Engineer: The target is the sulfur carrier protein ThiS from Bacteroidota, with this sequence: MEVLVNNELYAVQQGTTIAALLQFIQITTHKGIAVAINNQVIPKASWADKPLNNADNVTIIRATQGG

The starting antibody Fv, numbered sequentially along each chain, is: VH: QVQLVQSGAEVKKPGSSVKVSCKASGGIDDKPPLGWVRQAPGQGLEWVGSVDQMKDIINYARKFQGRVTITADKSSNIAYMELTSLRFEDTAVYYCARILPTPSPEIPGLLSKVMDVWGQGTTVTVSS VL: QSALTQPPSASGSPGQSVTISCTGTYNDIGEDGSFSWYQQHAGKVPKLMIFENNVRPSGVPDRFSGSKSGNTASLTVSGLQAEDEADYYCSSYVKSKKAFVFGGGTKLTVL

Modelled complex:
Amino acid sequence: MEVLVNNELYAVQQGTTIAALLQFIQITTHKGIAVAINNQVIPKASWADKPLNNADNVTIIRATQGG
Amino acid sequence: QVQLVQSGAEVKKPGSSVKVSCKASGGIDDKPPLGWVRQAPGQGLEWVGSVDQMKDIINYARKFQGRVTITADKSSNIAYMELTSLRFEDTAVYYCARILPTPSPEIPGLLSKVMDVWGQGTTVTVSS
Amino acid sequence: QSALTQPPSASGSPGQSVTISCTGTYNDIGEDGSFSWYQQHAGKVPKLMIFENNVRPSGVPDRFSGSKSGNTASLTVSGLQAEDEADYYCSSYVKSKKAFVFGGGTKLTVL
Repeated sequence: MEVLVNNELYAVQQGTTIAALLQFIQITTHKGIAVAINNQVIPKASWADKPLNNADNVTIIRATQGG
Repeated sequence: QVQLVQSGAEVKKPGSSVKVSCKASGGIDDKPPLGWVRQAPGQGLEWVGSVDQMKDIINYARKFQGRVTITADKSSNIAYMELTSLRFEDTAVYYCARILPTPSPEIPGLLSKVMDVWGQGTTVTVSS
Repeated sequence: QSALTQPPSASGSPGQSVTISCTGTYNDIGEDGSFSWYQQHAGKVPKLMIFENNVRPSGVPDRFSGSKSGNTASLTVSGLQAEDEADYYCSSYVKSKKAFVFGGGTKLTVL
């Protein structure tokens, strides 16, 4: 299946979770990170068991200080 | 679903040039990285080169350097492969294919690539 | 000469299993550990059958399976059917060359 991650398209195995996606794109520290799927923010507690669907638009946002 | 549609068959004389087009449509990303692969009659698949138009990265197989130019028109979703100084052995079907990154199954954090969708092919015949 | 070595032919009877091997050198396929397989019927375009060594794209029957051990990838076609008669190419992306490499292809015949 294919998923869009910050406007870049990836081929991934069906059933890939948010946590697995973050791992293979080298986001290993989850502090200060928010993830949205199709503009809906997904709580961190759900990342390990939330599967992606084909054509999902994943937005990964890194929080910055001072803003 | 993404489709790659290529220009029609061409008959060319030795020493001339050919320019094959490939248009991506119907996908989530209408400007994906594209690869070019050729296949001579009765032969296997041979890598020609690639373009990633969003990153401005172009690569050519060493065999074709100096004779091939791969370009992309960002405004029209059309990529081109031009091969110059044609020889009889350049007779082949020329394919474009969408290139997607995919996770390495063995090395966490490392990306590999795959060609998941192919154009219909363009037959180029070099004949006197 | 191809960077990935495949047998030029393979055959099996309907309902049986056939395994096609693909062996590369350390420098050609060891960089990201990933093989892909393409099926090409005569006169048709290649179709992706397996990527990431063992992942099937949507629409590929589960009788097609892939595996990898060291520098050798394998494609297994179980429950062999007449429509499986085609050429099969293994492929890998070689990051140091910024290029795909292909095996020479295996012609699968269904007896």

Analyst: All structures and binding effects here are model predictions, so experiments might show something different.

Engineer: What does heavy R98M, in CDR-H3, do to the starting design?

Analyst: Computed binding goes down. Heavy Arg98 forms a salt bridge with Glu2, on a strand of the target. With methionine, the complex cannot be placed reliably, so its contacts are unknown, but an uncharged side chain could not keep that pairing. The starting design remains the reference.

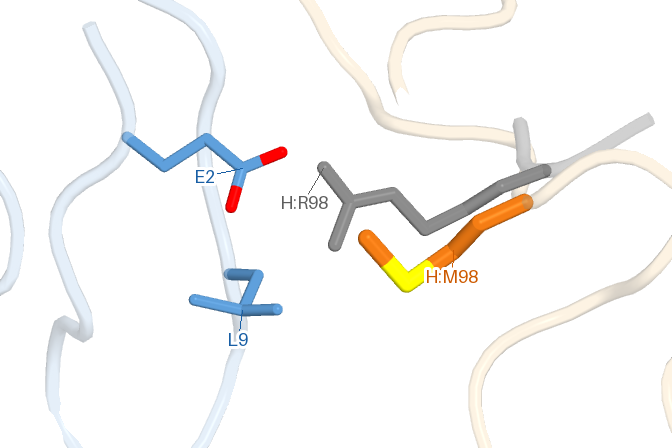
Heavy R98M beside target Glu2 and Leu9, with the old side chain in gray, the new one in orange and target residues in blue. Throughout, dashed lines are the polar contacts of just the one model drawn; the text follows the consensus of the predictions, so the two can differ.

Engineer: What about heavy G109Y, further along that loop?

Analyst: This design is expected to be a weaker binder. The backbone of heavy Gly109 hydrogen bonds to target Gln26, while the tyrosine version yields no dependable structure. Glycine allows unusual backbone angles and takes little room, and either property could matter here.

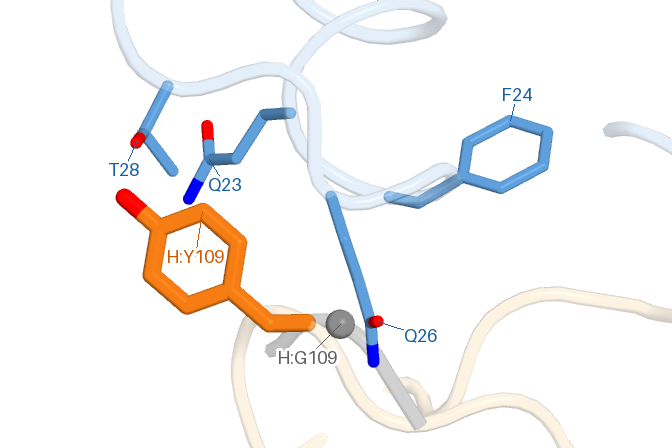
Heavy G109Y with target Gln23, Phe24, Gln26 and Thr28.

Engineer: How does heavy D29E, in CDR-H1, compare?

Analyst: Predicted binding is essentially unchanged. Heavy Asp29 only grazes target Leu9, and the longer glutamate rests against it. That added contact brings no clear benefit, perhaps because an acidic side chain is a mediocre partner for leucine. The reference keeps aspartate.

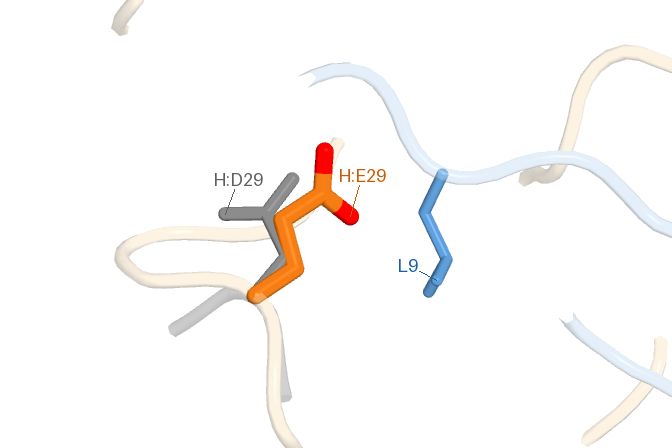
Heavy D29E next to target Leu9.

Engineer: And heavy P101I, in CDR-H3?

Analyst: That is a predicted gain, and it becomes the reference. Heavy Pro101 lies against target Leu9 and Tyr10, with a backbone hydrogen bond to Ala11. Isoleucine lies against target Glu8 and Tyr10, and bonds backbone to backbone with both Leu9 and Ala11. Unlike proline, it has an amide hydrogen to donate, which probably improves pairing with the target strand.

Nearby, heavy Ile28 picks up target Val3, and heavy Arg98 reaches target Leu9. The gain comes despite heavy Thr102 losing its hydrogen bond and packing with target Ala11, and heavy Gly109 losing its bond to target Gln26.

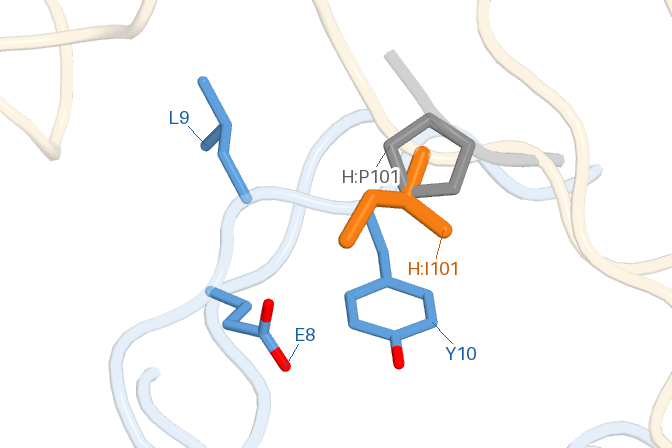
Heavy P101I alongside target Glu8, Leu9 and Tyr10.

Engineer: With that carried forward, what does heavy L111I do?

Analyst: It is predicted to destabilize the complex. Heavy Leu111, in CDR-H3, brushes target Tyr10. Isoleucine makes no lasting contact, and heavy Pro103 also loses its packing against that tyrosine. Branching closer to the backbone may shift the loop, so leucine stays.

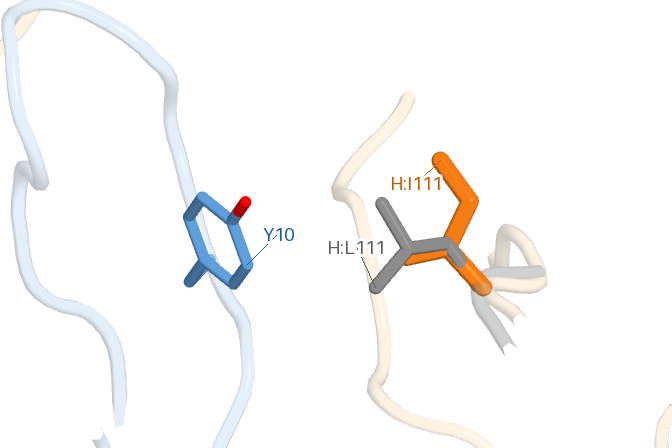
Heavy L111I near target Tyr10.

Engineer: What happens with heavy S104R, also in CDR-H3?

Analyst: Computed binding drops. Both the serine and the arginine only skim Phe24, on the target's helix. The long, charged side chain finds no new partner, and the contacts leave the loss unexplained.

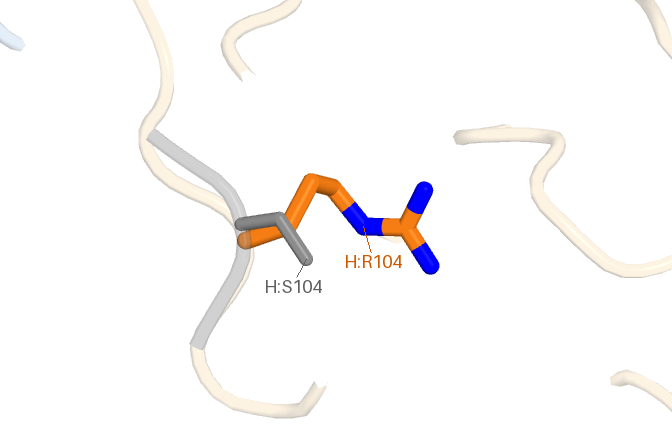
Heavy S104R, with no target residue close enough to draw.

Engineer: How does heavy L100W fare?

Analyst: It is expected to be a much weaker binder. Heavy Leu100, in CDR-H3, nestles against target Leu9, Tyr10 and Ala11. Tryptophan leaves the binding arrangement uncertain. Its rigid rings are plausibly too bulky for a spot where the loop runs so close to the strand.

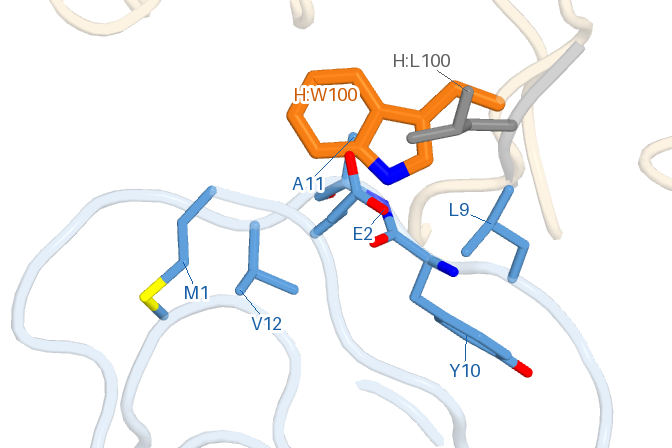
Heavy L100W laid onto the earlier design's pose, with target Met1, Glu2, Leu9, Tyr10, Ala11 and Val12.

Engineer: What about heavy D116N, at the base of CDR-H3?

Analyst: It is predicted to stabilize the complex. Heavy Asp116 puts a negative charge close to target Glu2, whereas asparagine, similar in size but neutral, hydrogen bonds to it. Turning repulsion into attraction likely explains the gain, even though heavy Ile28 loses contact with that glutamate. The reference now carries heavy P101I+D116N.

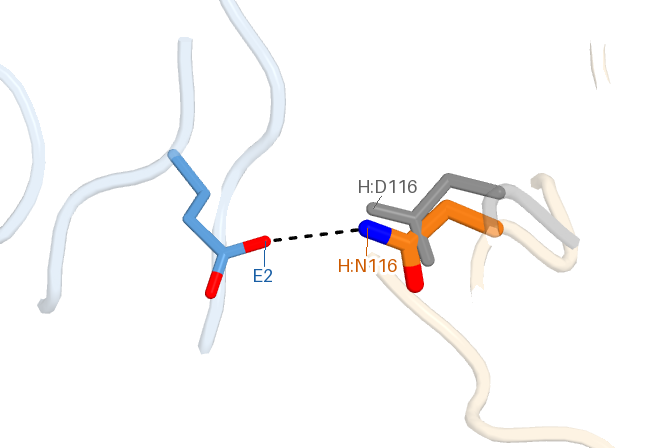
Heavy D116N beside target Glu2.

Engineer: On that background, what does heavy I101P do?

Analyst: Restoring proline brings a large predicted loss. The backbone bond to target Ala11 survives, but the one to Leu9 disappears, and side-chain packing shifts from target Glu8 to Leu9. Heavy Arg98, Pro103 and Pro105 lose their contacts with target Leu9, Tyr10 and Phe24, respectively. Heavy Thr102 regains target Ala11 and heavy Leu111 settles against target Tyr10, without making up the difference. This supports the idea that strand pairing matters.

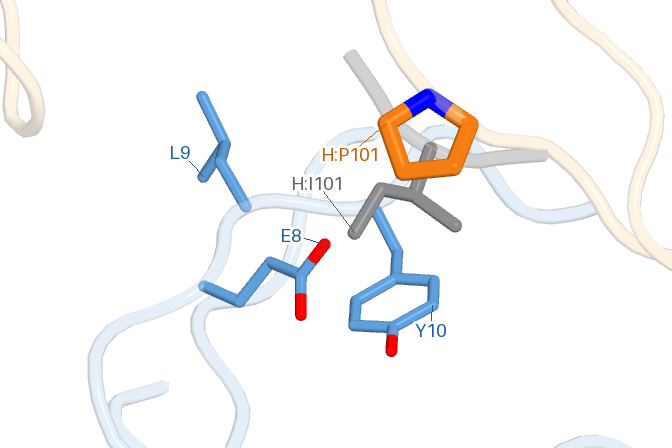
Heavy I101P with target Glu8, Leu9 and Tyr10.

Engineer: And heavy I101E at the same position?

Analyst: Computed binding falls sharply, and no trustworthy arrangement emerges. Glutamate has an amide hydrogen too, so that alone is not enough. It would put a negative charge where isoleucine touches target Glu8 and Tyr10, which suggests the position also needs a nonpolar side chain. Isoleucine stays.

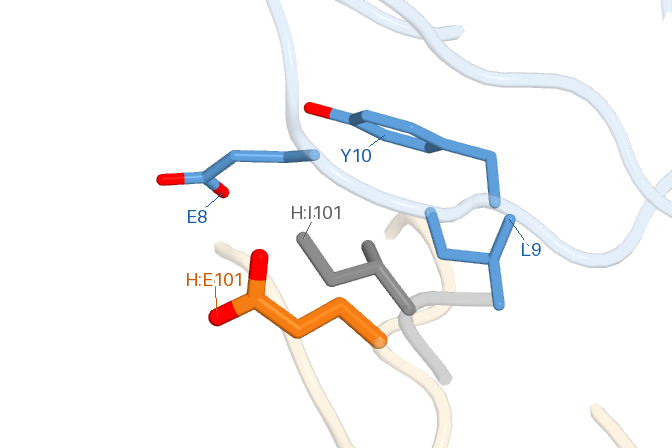
Heavy I101E with target Glu8, Leu9 and Tyr10.

Engineer: What comes of heavy S104A?

Analyst: A large predicted loss. Serine's faint contact with target Phe24 goes, and heavy Pro103, Pro105 and Pro108 lose target Tyr10, Phe24 and Gln23, respectively. Heavy Ile28 gains target Glu2 and heavy Leu111 gains target Tyr10, but these do not compensate. Since both larger and smaller replacements fare worse, the serine hydroxyl may help hold the loop's shape.

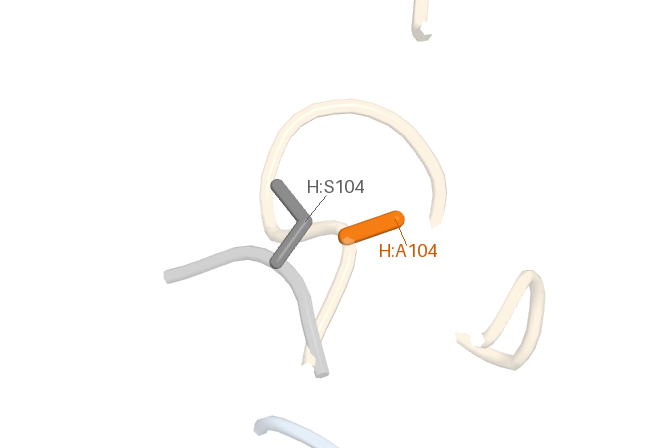
Heavy S104A, with no target residue within drawing range.

Engineer: What does light V55I, in CDR-L2, do?

Analyst: This design is expected to be a stronger binder. Both valine and isoleucine sit against Gln13, in a target loop. The partner is the same, so the extra carbon may simply fit more snugly along the glutamine. The substitution joins heavy P101I+D116N in the reference.

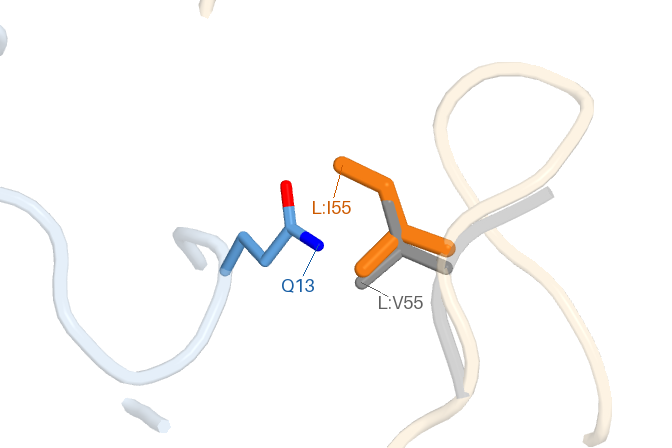
Light V55I against target Gln13.

Engineer: How about heavy P103N, back in CDR-H3?

Analyst: It is predicted to destabilize the complex severely. Heavy Pro103 fits against target Tyr10, Val12 and Phe24, a hydrophobic patch spanning strand and helix. The asparagine design has no reliably modelled placement. A polar, more flexible residue probably gives up both that packing and proline's stiffening of the loop.

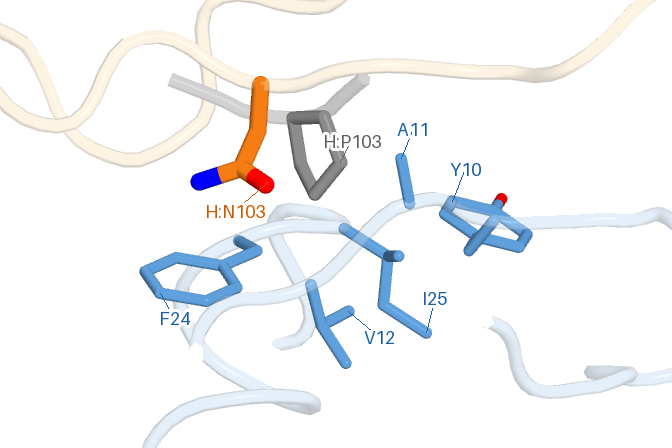
Heavy P103N with target Tyr10, Ala11, Val12, Phe24 and Ile25.

Engineer: What is the result for heavy G109N?

Analyst: Computed binding goes down steeply. In this reference, heavy Gly109 bonds backbone to backbone with target Phe24. Asparagine instead touches target Gln26 and hydrogen bonds to it through its own backbone. Heavy Leu100 gains target Glu2, while light framework Phe51 loses target Val12. Taken with the tyrosine result, this suggests that a side chain here disturbs how the loop sits.

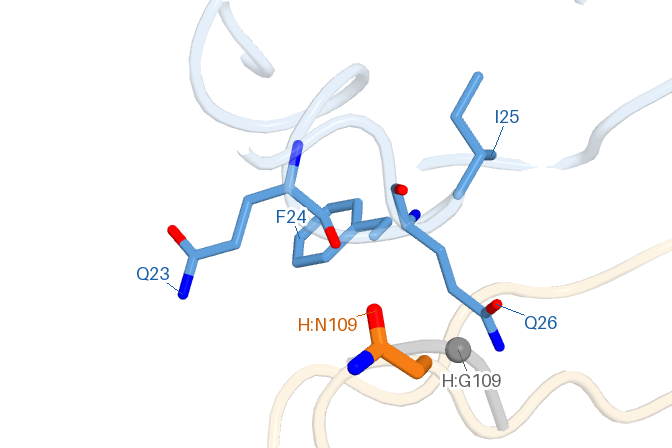
Heavy G109N with target Gln23, Phe24, Ile25 and Gln26.

Engineer: And heavy K31N, in CDR-H1?

Analyst: It is expected to be a far weaker binder. Neither lysine nor asparagine keeps in contact with the target, so direct interactions cannot account for it. Loop shape or the lost positive charge could be involved, but that is conjecture. Lysine stays.

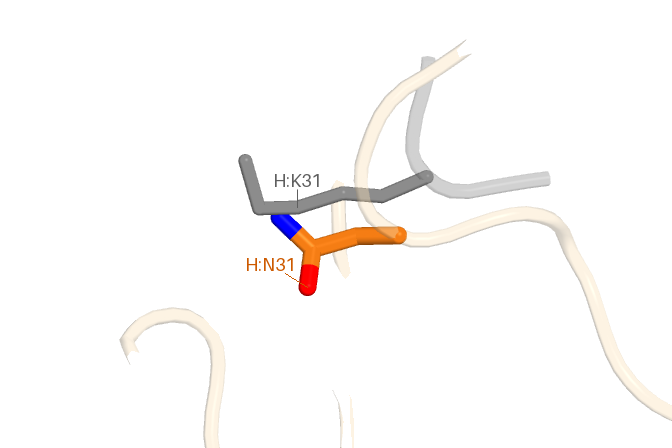
Heavy K31N, with no target residue near enough to show.

Engineer: What does light N54S, in CDR-L2, change?

Analyst: Computed binding holds about level. Neither residue engages the target consistently, which fits a neutral exchange of small polar side chains. The reference keeps asparagine.

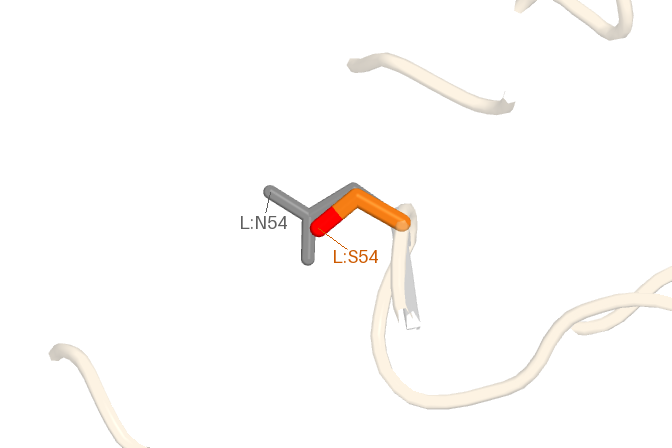
Light N54S, with no target residue close enough to appear.

Engineer: Which design is best overall?

Analyst: The one combining heavy P101I+D116N with light V55I. It has a confidently modelled interface and is expected to be a much stronger binder than the start. Its sequence is: VH: QVQLVQSGAEVKKPGSSVKVSCKASGGIDDKPPLGWVRQAPGQGLEWVGSVDQMKDIINYARKFQGRVTITADKSSNIAYMELTSLRFEDTAVYYCARILITPSPEIPGLLSKVMNVWGQGTTVTVSS VL: QSALTQPPSASGSPGQSVTISCTGTYNDIGEDGSFSWYQQHAGKVPKLMIFENNIRPSGVPDRFSGSKSGNTASLTVSGLQAEDEADYYCSSYVKSKKAFVFGGGTKLTVL

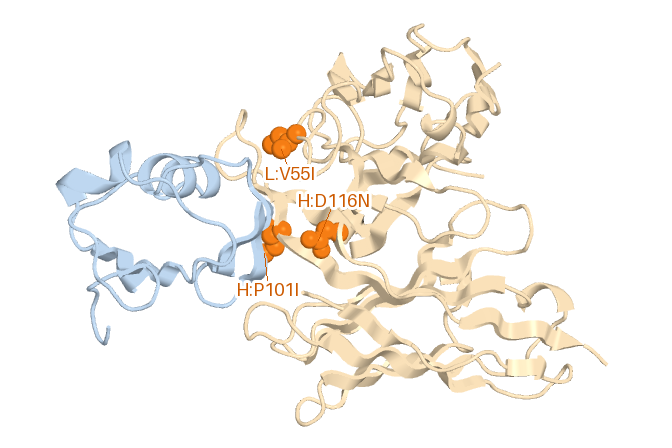
The whole final complex, with the target in pale blue, the binder in pale orange and side chains that differ from the start as orange spheres.

Engineer: So what does this target want from a binder?

Analyst: The predictions favor a CDR-H3 that pairs with the target strand at Leu9 and Ala11. That calls for a nonpolar residue with a free backbone amide at heavy 101, such as isoleucine, with leucine beside it at heavy 100. Heavy Pro103 covers the target's Tyr10, Val12 and Phe24 patch, and heavy Ser104, Gly109 and Leu111 appear to support the loop's fit.

Target Glu2 is best met by a positive charge at heavy 98 and a neutral hydrogen-bonding residue at heavy 116, while target Gln13 favors isoleucine over valine at light 55. Heavy Ile28 and light Phe51 add packing, and heavy Lys55 forms a salt bridge with target Glu8, though no substitution tests these.

The predictions argue against acidic residues near the target's glutamates, proline at heavy 101, bulk at heavy 100, a polar residue at heavy 103 and side chains at heavy 109. They also favor keeping heavy Lys31, even though it makes no persistent contact with the target.